# Redesigning a Nanobody Against a DinB Family Protein

The target is a DinB family protein from an unclassified *Sphingobacterium*.

Target sequence: MIDLSTSHLKLIDEQTYTHKESPEKWSKKEILGHLIDSASNNHRRFLLAQFEVNPIIFYDQDKWCKYNHYQVAPTQQLIDLWSALNKQLVHLWTNLTDEDFQRRANDQTLAFLAADYNSHLAHHLNQITGYIYLN

Starting nanobody, the first reference: QVQLVESGGALVQPGGSLRLSCAASGFTDIILHMRWYRQAPGKEREWVAGMNVAKGTTSYEDSVKGRFTISRDDARNTVYLQMNSLKPEDTAVYYCNVFSWFSYWGQGTQVTVSS

Folding the sequences together gives this model.
């Protein structure tokens, strides 16, 4: 999934990435930035839940997108960061026991959070690339 | 198309044994975890046993430790739950779950432990 999606993300030109339909709507580059922020915050959930009881971790996605300045960031840098963060998430999931997956963050099991994260990721990758990431 | 097909559920007396099977097919991504859940009438679905496929490690819910064993047959792409020393409180619909990139569920198989 990650390597396939990375190849699709690299095919999009900069004008398409930075295009905004309106000032209040995210560009494709800002959606990619949102996926970086989602990966970063979910990494914290999977990490902390291994040694804390039900850590509660929320973030303001609009402020994170705005203050990370994704619209003007180098696109290849964002793709690399997105890819690396997701590879680290898979690394964690490969090393968790299934008992670990029954631990909770945000009042949900890690098993639920992992499935929900990948569904959300597939949805937004479709918004950027037009490719359908369904099974 | 991903498919999970459970079988082996039956009516059995207390102290008896059953072996549940889950045949998995159609996966294109690496399988990370294989699990069994159960749901008794009027209760939430609960995790019973699981396997980290890459490490080969197994984990069990406390009430089934020492009685249940999860195992896998790579050649048949099948996961099993061996259930020994069955008790009336083990009565439930048992579900297979596989985590690959997405989470997949089987249809369930009924286990009833009653004299």
């Amino acid at each position: 999934m990650i390597d396939l999606s990375t190849s699709h993300l690299k095919l999009i030109d900069e004008q398409t990435y930075t295009h905004k339909e309106s000032p209040e709507k995210w560009s494709k580059k800002e959606i990619l930035g949102h996926l970086i922020d989602s990966a970063s915050n979910n990494h914290r959930r999977f990490l902390l839940a291994q040694f804390e009881v039900n850590p509660i971790i929320f973030y303001d996605q609009d402020k994170w997108c705005k203050y990370n300045h994704y619209q003007v960031a180098p696109t290849q840098q964002l793709i690399d960061l997105w890819s690396a963060l997701n590879k680290q998430l898979v690394h964690l999931w490969t090393n968790l026991t299934d008992e670990d997956f029954q631990r909770r963050a945000n009042d949900q099991t890690l098993a639920f959070l992992a499935a929900d994260y990948n569904s959300h990721l597939a949805h937004h990758l479709n918004q950027i690339t037009g490719y359908i990431y369904l099974n | 198309q991903v498919q999970l097909v459970e079988s082996g559920g039956a009516l059995v007396q207390p102290g008896g044994s059953l072996r549940l099977s889950c045949a998995a097919s159609g996966f294109t991504d690496i399988i990370l975890h294989m699990r069994w859940y159960r749901q008794a009438p009027g209760k939430e679905r609960e995790w019973v046993a699981g396997m980290n496929v890459a490490k080969g490690t197994t984990s069990y819910e406390d009430s089934v430790k020492g009685r249940f064993t999860i195992s896998r047959d790579d050649a048949r792409n099948t996961v099993y739950l061996q259930m020994n020393s069955l008790k009336p409180e083990d009565t439930a619909v048992y579900y297979c779950n596989v985590f690959s990139w997405f989470s997949y569920w089987g249809q369930g198989t009924q286990v009833t432990v009653s004299s």

Both the complexes and the effects of each mutation described here were computed, the effects being inferred from how a structure prediction model scored the interface; nothing was measured. Residues are numbered sequentially along each chain, not by an antibody scheme.

## T57->I with F99->M

For the double mutant T57->I, F99->M, target binding was predicted to be enhanced, and it became the reference. In CDR2, residue 57 only grazed target T97 before and after. In CDR3, F99 had packed against target W93 and A114; M99 kept W93 and reached F101 instead. Nearby, binder W101 also gained contact with target N86. Methionine's flexible, greasy side chain may suit this surface, but the mutations came together, so neither can be credited alone.

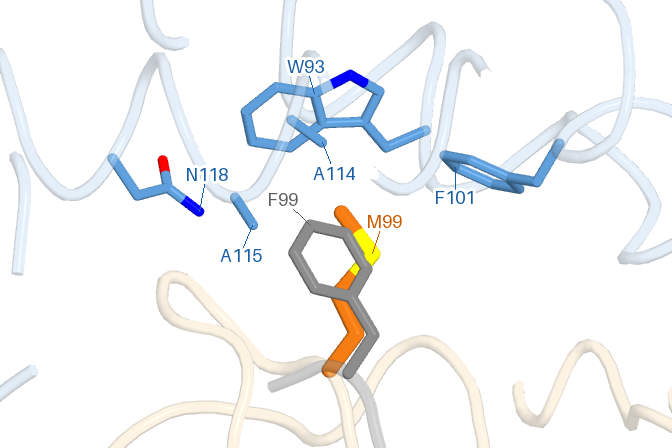
Close-up of F99->M, with the old side chain in gray, the new one in orange and target residues W93, F101, A114, A115 and N118 in blue. Only one of the repeated predictions is pictured each time, with dashes for its possible hydrogen bonds; some don't hold up in repeat predictions, and the text doesn't count them.

## L32->I

The L32->I variant binds the target worse, probably, so the reference stayed as it was. L32 sits in CDR1, where it had packed on target W93; I32 packed on T94 instead. Both side chains are hydrophobic and equal in size, so the difference is one of shape: isoleucine, branched nearer the backbone, perhaps fits less well beside W93.

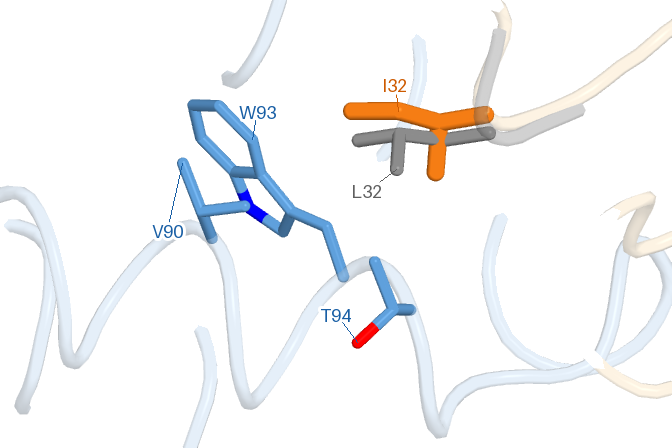
Close-up of L32->I beside target residues V90, W93 and T94.

## W101->F

Relative to the running best, W101->F seemed to favor complex formation with the target, and the model's preference made it the new reference. This CDR3 residue lies against target M1, I2, V90, W93 and L121. Phenylalanine held all of these, along with the hydrogen bond from its own backbone to N118, and packed on N118 as well. It gave up N86, and binder Y104 lost its packing on N135. A plausible reading is that the pocket wants an aromatic ring, but a smaller one than tryptophan's.

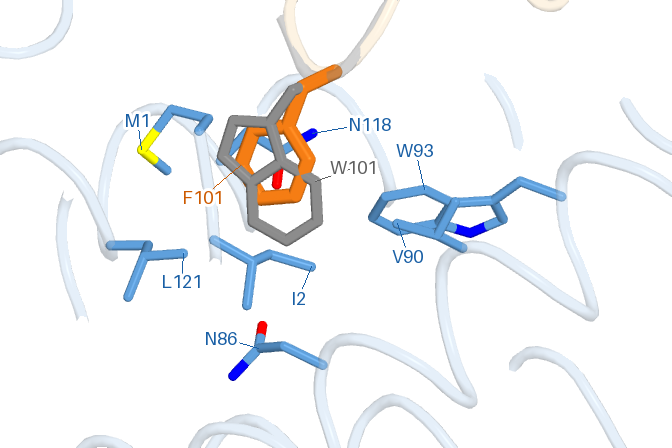
Close-up of W101->F among target residues M1, I2, N86, V90, W93, N118 and L121.

## L32->I, on the F101 reference

Binding to the target was examined again for L32->I, now beside F101, and the predicted result was a loss relative to the running best. The reference was kept. Here L32 had only grazed target V90, W93 and T94, whereas I32 packed on W93 and T94. Elsewhere, binder H33 gained a hydrogen bond to the backbone of L96, and R35 packed on D98. On paper these are gains, so the contacts don't explain the result.

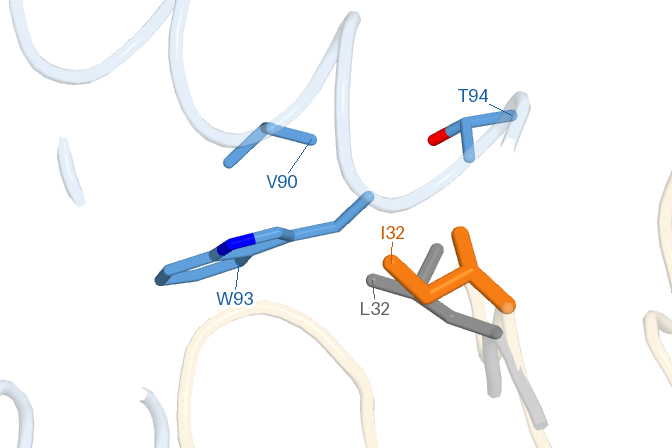
Close-up of L32->I in the F101 background, with target residues V90, W93 and T94.

## D29->I with A54->V

For the double mutant D29->I, A54->V, target binding was predicted to be strongly diminished, and the reference did not change. In CDR1, the D29 side chain had hydrogen-bonded to the backbone of target M1; I29 merely brushed M1. In CDR2, A54 had grazed T94, and V54 packed on it. R35 gained packing on D98 while S59 lost it. Isoleucine cannot replace aspartate's hydrogen bond, which may account for part of the drop, but the pair was never separated.

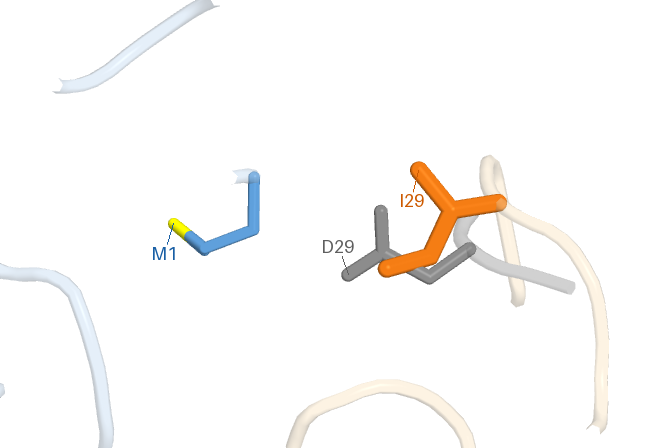
Close-up of D29->I beside target residue M1.

## Y104->F

The Y104->F variant binds the target about equally well, probably, and the reference was retained. Y104, near the end of CDR3, had no lasting contact with the target; F104 packed on L134. The mutation removes only a hydroxyl group, and since that group was not holding the target, its loss would be expected to cost little. The new hydrophobic contact brought no visible benefit.

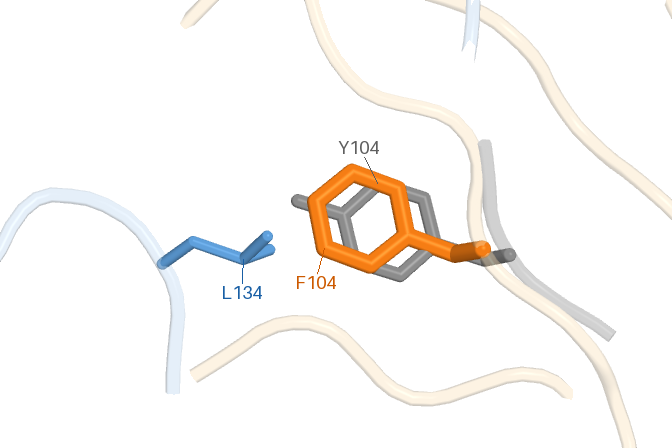
Close-up of Y104->F beside target residue L134.

## N52->K

Relative to the running best, N52->K seemed to disfavor complex formation with the target, by a large predicted margin, and was not carried forward. N52 is a CDR2 residue whose side chain hydrogen-bonded to the backbone of target T94 and L96, while its own backbone bonded to D98. The model could not place K52 reliably. Lysine is longer and charged, so it probably cannot stand in for asparagine's compact amide.

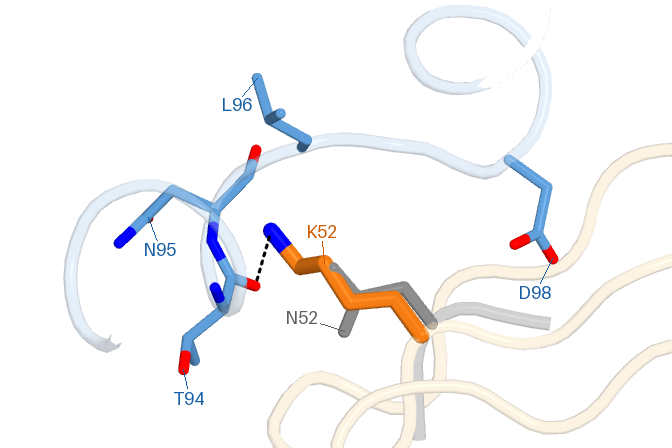
Close-up of N52->K beside target residues T94, N95, L96 and D98.

## K55->L

Binding to the target was examined for K55->L, and the predicted result was a loss relative to the running best, leaving the reference in place. From CDR2, K55 both packed on target N95 and hydrogen-bonded to it. L55 kept the packing but, having no polar group, could not keep the bond. Binder I57 gained packing on T97, which evidently did not compensate. The lost hydrogen bond to a polar asparagine is the likely reason.

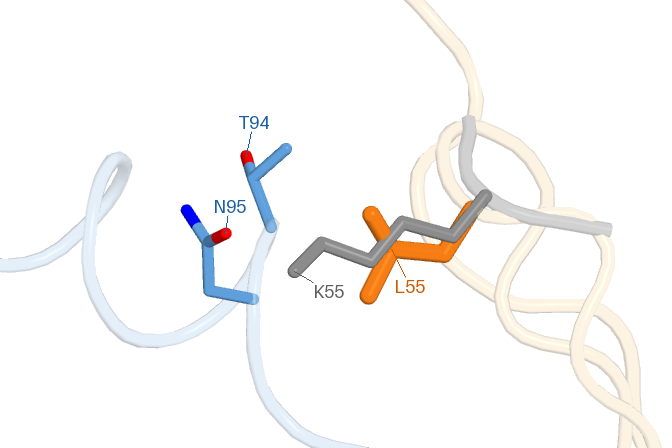
Close-up of K55->L beside target residues T94 and N95.

## N52->W

For mutant N52->W, target binding was predicted to be strongly diminished, and the reference stood. The starting contacts were those already described: side-chain hydrogen bonds to the backbone of target T94 and L96, and a backbone bond to D98. W52 could not be positioned with any confidence. Tryptophan is much bulkier than asparagine, and probably too large for this site.

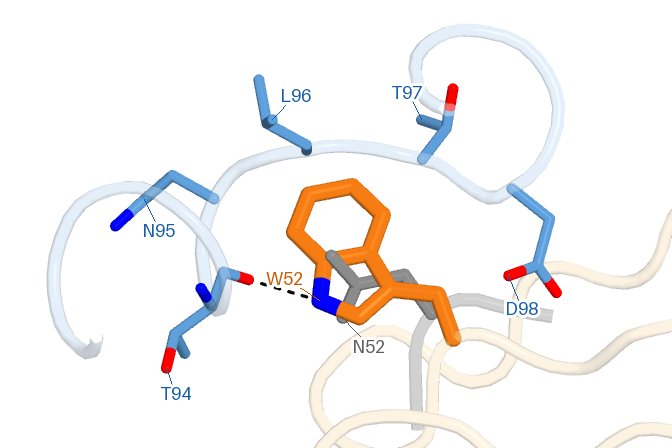
Close-up of N52->W beside target residues T94, N95, L96, T97 and D98.

## M99->F

The M99->F variant binds the target about equally well, probably, so M99 stayed in the reference. The mutation restores the original CDR3 residue, now alongside I57 and F101. M99 had packed on target W93 and F101; F99 covered both and A114 too. Around it, H33 and R35 gained contacts, while M51 and N52 lost backbone hydrogen bonds to D98, and F101 lost packing on I2. These shifts may offset one another. Either hydrophobic side chain seems acceptable here.

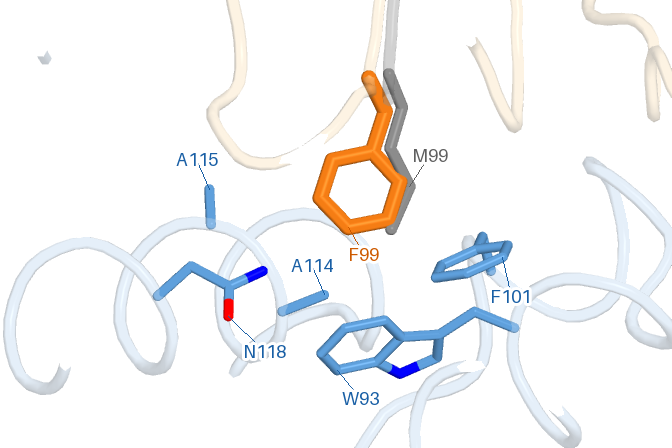
Close-up of M99->F beside target residues W93, F101, A114, A115 and N118.

## F101->L

Relative to the running best, F101->L seemed to disfavor complex formation with the target, again by a large predicted margin, and the reference kept F101. The phenylalanine had packed on target M1, I2, V90, W93, N118 and L121. L101 kept only M1, plus the backbone hydrogen bond to N118. Binder D29 also lost its bond to M1's backbone. Leucine is hydrophobic but has no ring, and it probably leaves much of the pocket unfilled.

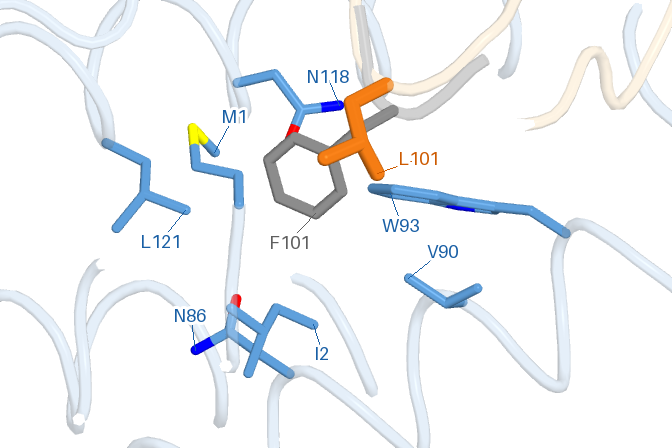
Close-up of F101->L among target residues M1, I2, N86, V90, W93, N118 and L121.

## L32->G

Binding to the target was examined for L32->G, and the predicted result was a large loss relative to the running best. The reference kept L32. That CDR1 leucine had only light contact with target V90, W93 and T94, yet G32 could not be placed reliably. Glycine removes the hydrophobic side chain altogether and makes the backbone more flexible; either effect could contribute.

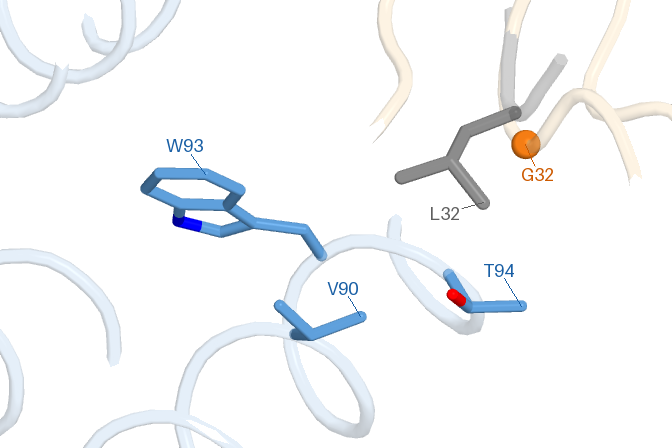
Close-up of L32->G beside target residues V90, W93 and T94.

## G50->K with F102->L

For the double mutant G50->K, F102->L, target binding was predicted to be strongly diminished, and the reference was unchanged. In CDR2, G50 had grazed target D98; K50 made no lasting contact. In CDR3, F102 had packed on M1, N118, A122, Y133 and L134, whereas L102 packed on A111. The whole binder docked differently, so these are not simple local swaps, and the harm cannot be assigned to either mutation.

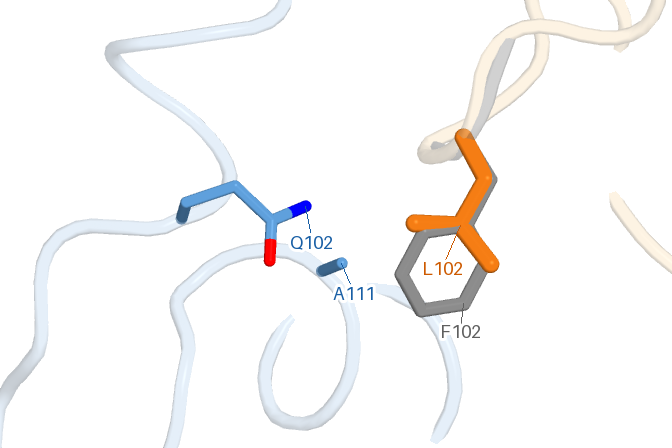
Close-up of F102->L, the old binder laid onto the new pose, with target residues Q102 and A111.

## I30->P

The I30->P variant binds the target better, probably, and it became the new reference. Residue 30, in CDR1, had no steady contact with the target before or after. The one recorded gain was elsewhere: the side chain of binder S59 formed a hydrogen bond to the backbone of E99. Proline restricts the backbone, so it may steady the loop, but the contacts themselves don't show this.

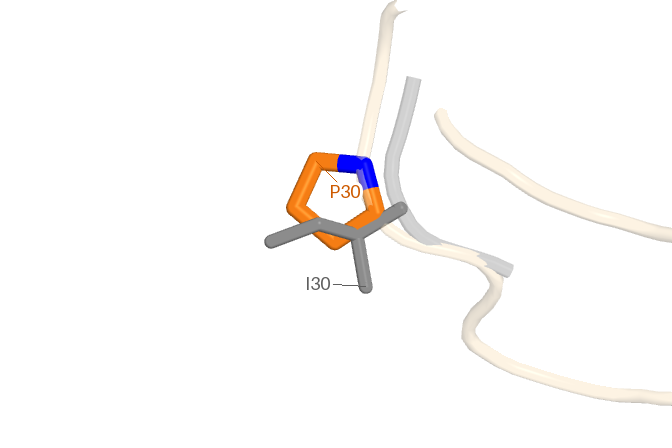
Close-up of I30->P, with no target residue near enough to be drawn.

## F101->L, on the P30 reference

Relative to the running best, F101->L seemed to disfavor complex formation with the target, once more by a large predicted margin, and F101 remained. As before, leucine kept packing on target M1 and the backbone hydrogen bond to N118, but lost I2, V90, W93, L121 and the packing on N118. This time no loss at D29 accompanied it, which suggests that the missing ring matters in itself.

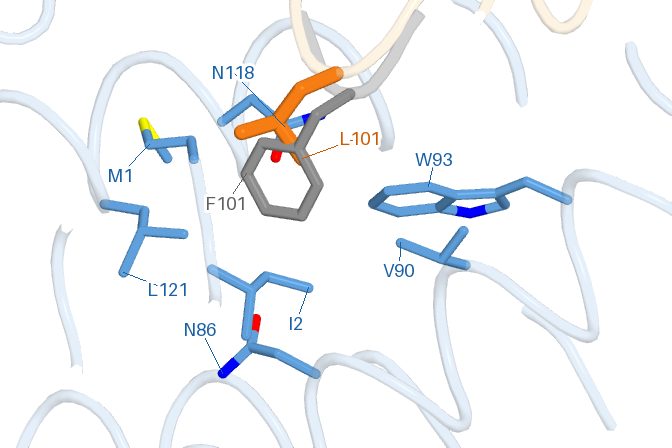
Close-up of F101->L in the P30 background, with target residues M1, I2, N86, V90, W93, N118 and L121.

## L32->G with G50->L

Binding to the target was examined for the double mutant L32->G, G50->L, and the predicted result was a large loss relative to the running best, so the reference held. L32 had grazed target V90, W93 and T94, and G50 had grazed D98; neither replacement could be placed reliably. L32->G alone had already been predicted to do great harm, before P30 was present, so what G50->L adds remains unknown.

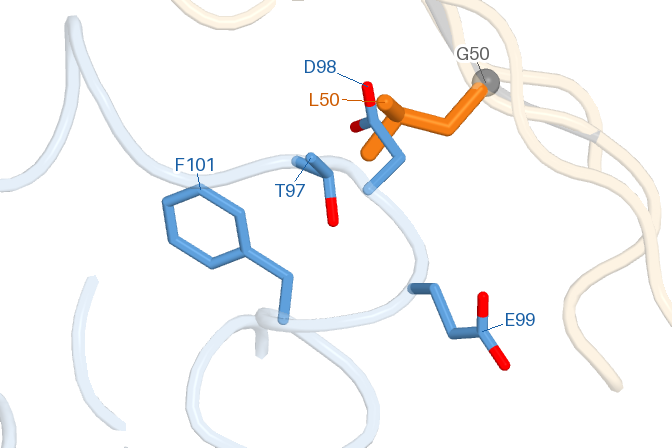
Close-up of G50->L, the variant laid onto the earlier design's pose, with target residues T97, D98, E99 and F101.

## L32->I with F102->Y

For the double mutant L32->I, F102->Y, target binding was predicted to be diminished, and the reference was kept. I32 packed on target W93 and T94, which L32 had only grazed. Y102 packed on the same residues as F102: M1, N118, A122, Y133 and L134. S59 lost its hydrogen bond to E99's backbone. Since L32->I had also scored worse alone, it may explain the drop, leaving F102->Y unjudged.

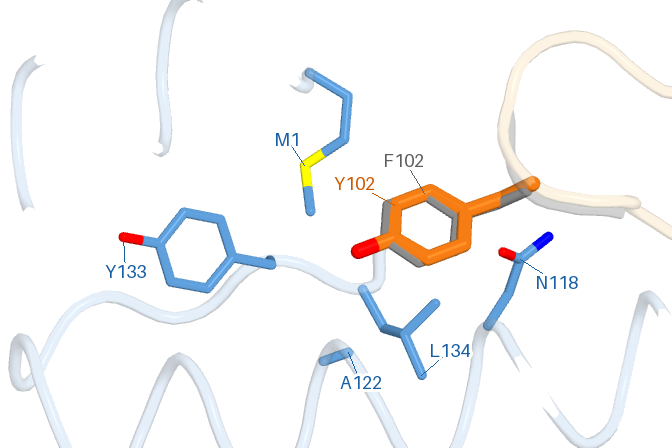
Close-up of F102->Y beside target residues M1, N118, A122, Y133 and L134.

## The final design

The overall best was the I30->P variant, which carries I30->P, T57->I, F99->M and W101->F. It was predicted to bind far better than the starting nanobody.

Final nanobody: QVQLVESGGALVQPGGSLRLSCAASGFTDPILHMRWYRQAPGKEREWVAGMNVAKGITSYEDSVKGRFTISRDDARNTVYLQMNSLKPEDTAVYYCNVMSFFSYWGQGTQVTVSS

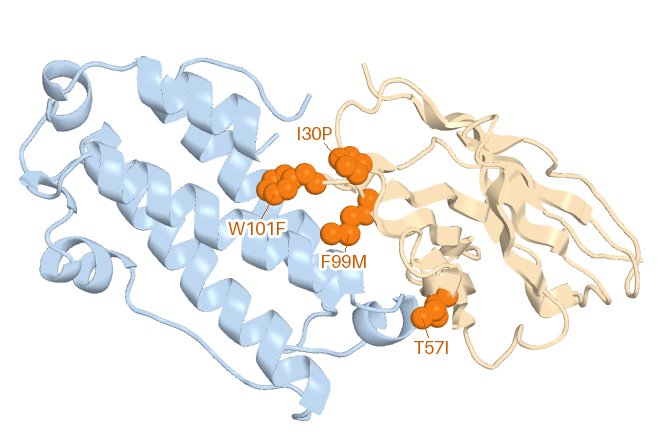
The whole final complex, with the target in pale blue, the binder in pale orange and the side chains that differ from the start as orange spheres.

## What this target wants from a binder

The predictions favor an aromatic side chain at binder position 101, set among target M1, I2, V90, W93, N118 and L121. Phenylalanine did better than tryptophan, and leucine did far worse each time. Position 99 needs a hydrophobic side chain, with methionine and phenylalanine about equal. F102 also packs broadly, but it was changed only alongside other mutations, so its needs are less certain.

In CDR2, the predictions favor N52, a small polar residue that bonds to the target's backbone; large replacements, charged or aromatic, should be avoided. K55 is preferred over leucine, apparently for its hydrogen bond to N95. In CDR1, leucine is favored at 32, with isoleucine worse and glycine far worse. Proline at 30 helped without touching the target, a reminder that not every useful position is a contact.

Some lessons stay tentative. D29 bonds to M1's backbone and G50 sits close to D98, but neither was changed alone. H33 and R35 both engage the acidic D98, R35 through a salt bridge, and neither was tested. Keeping them is the cautious choice, and placing negative charge there would be expected to hurt.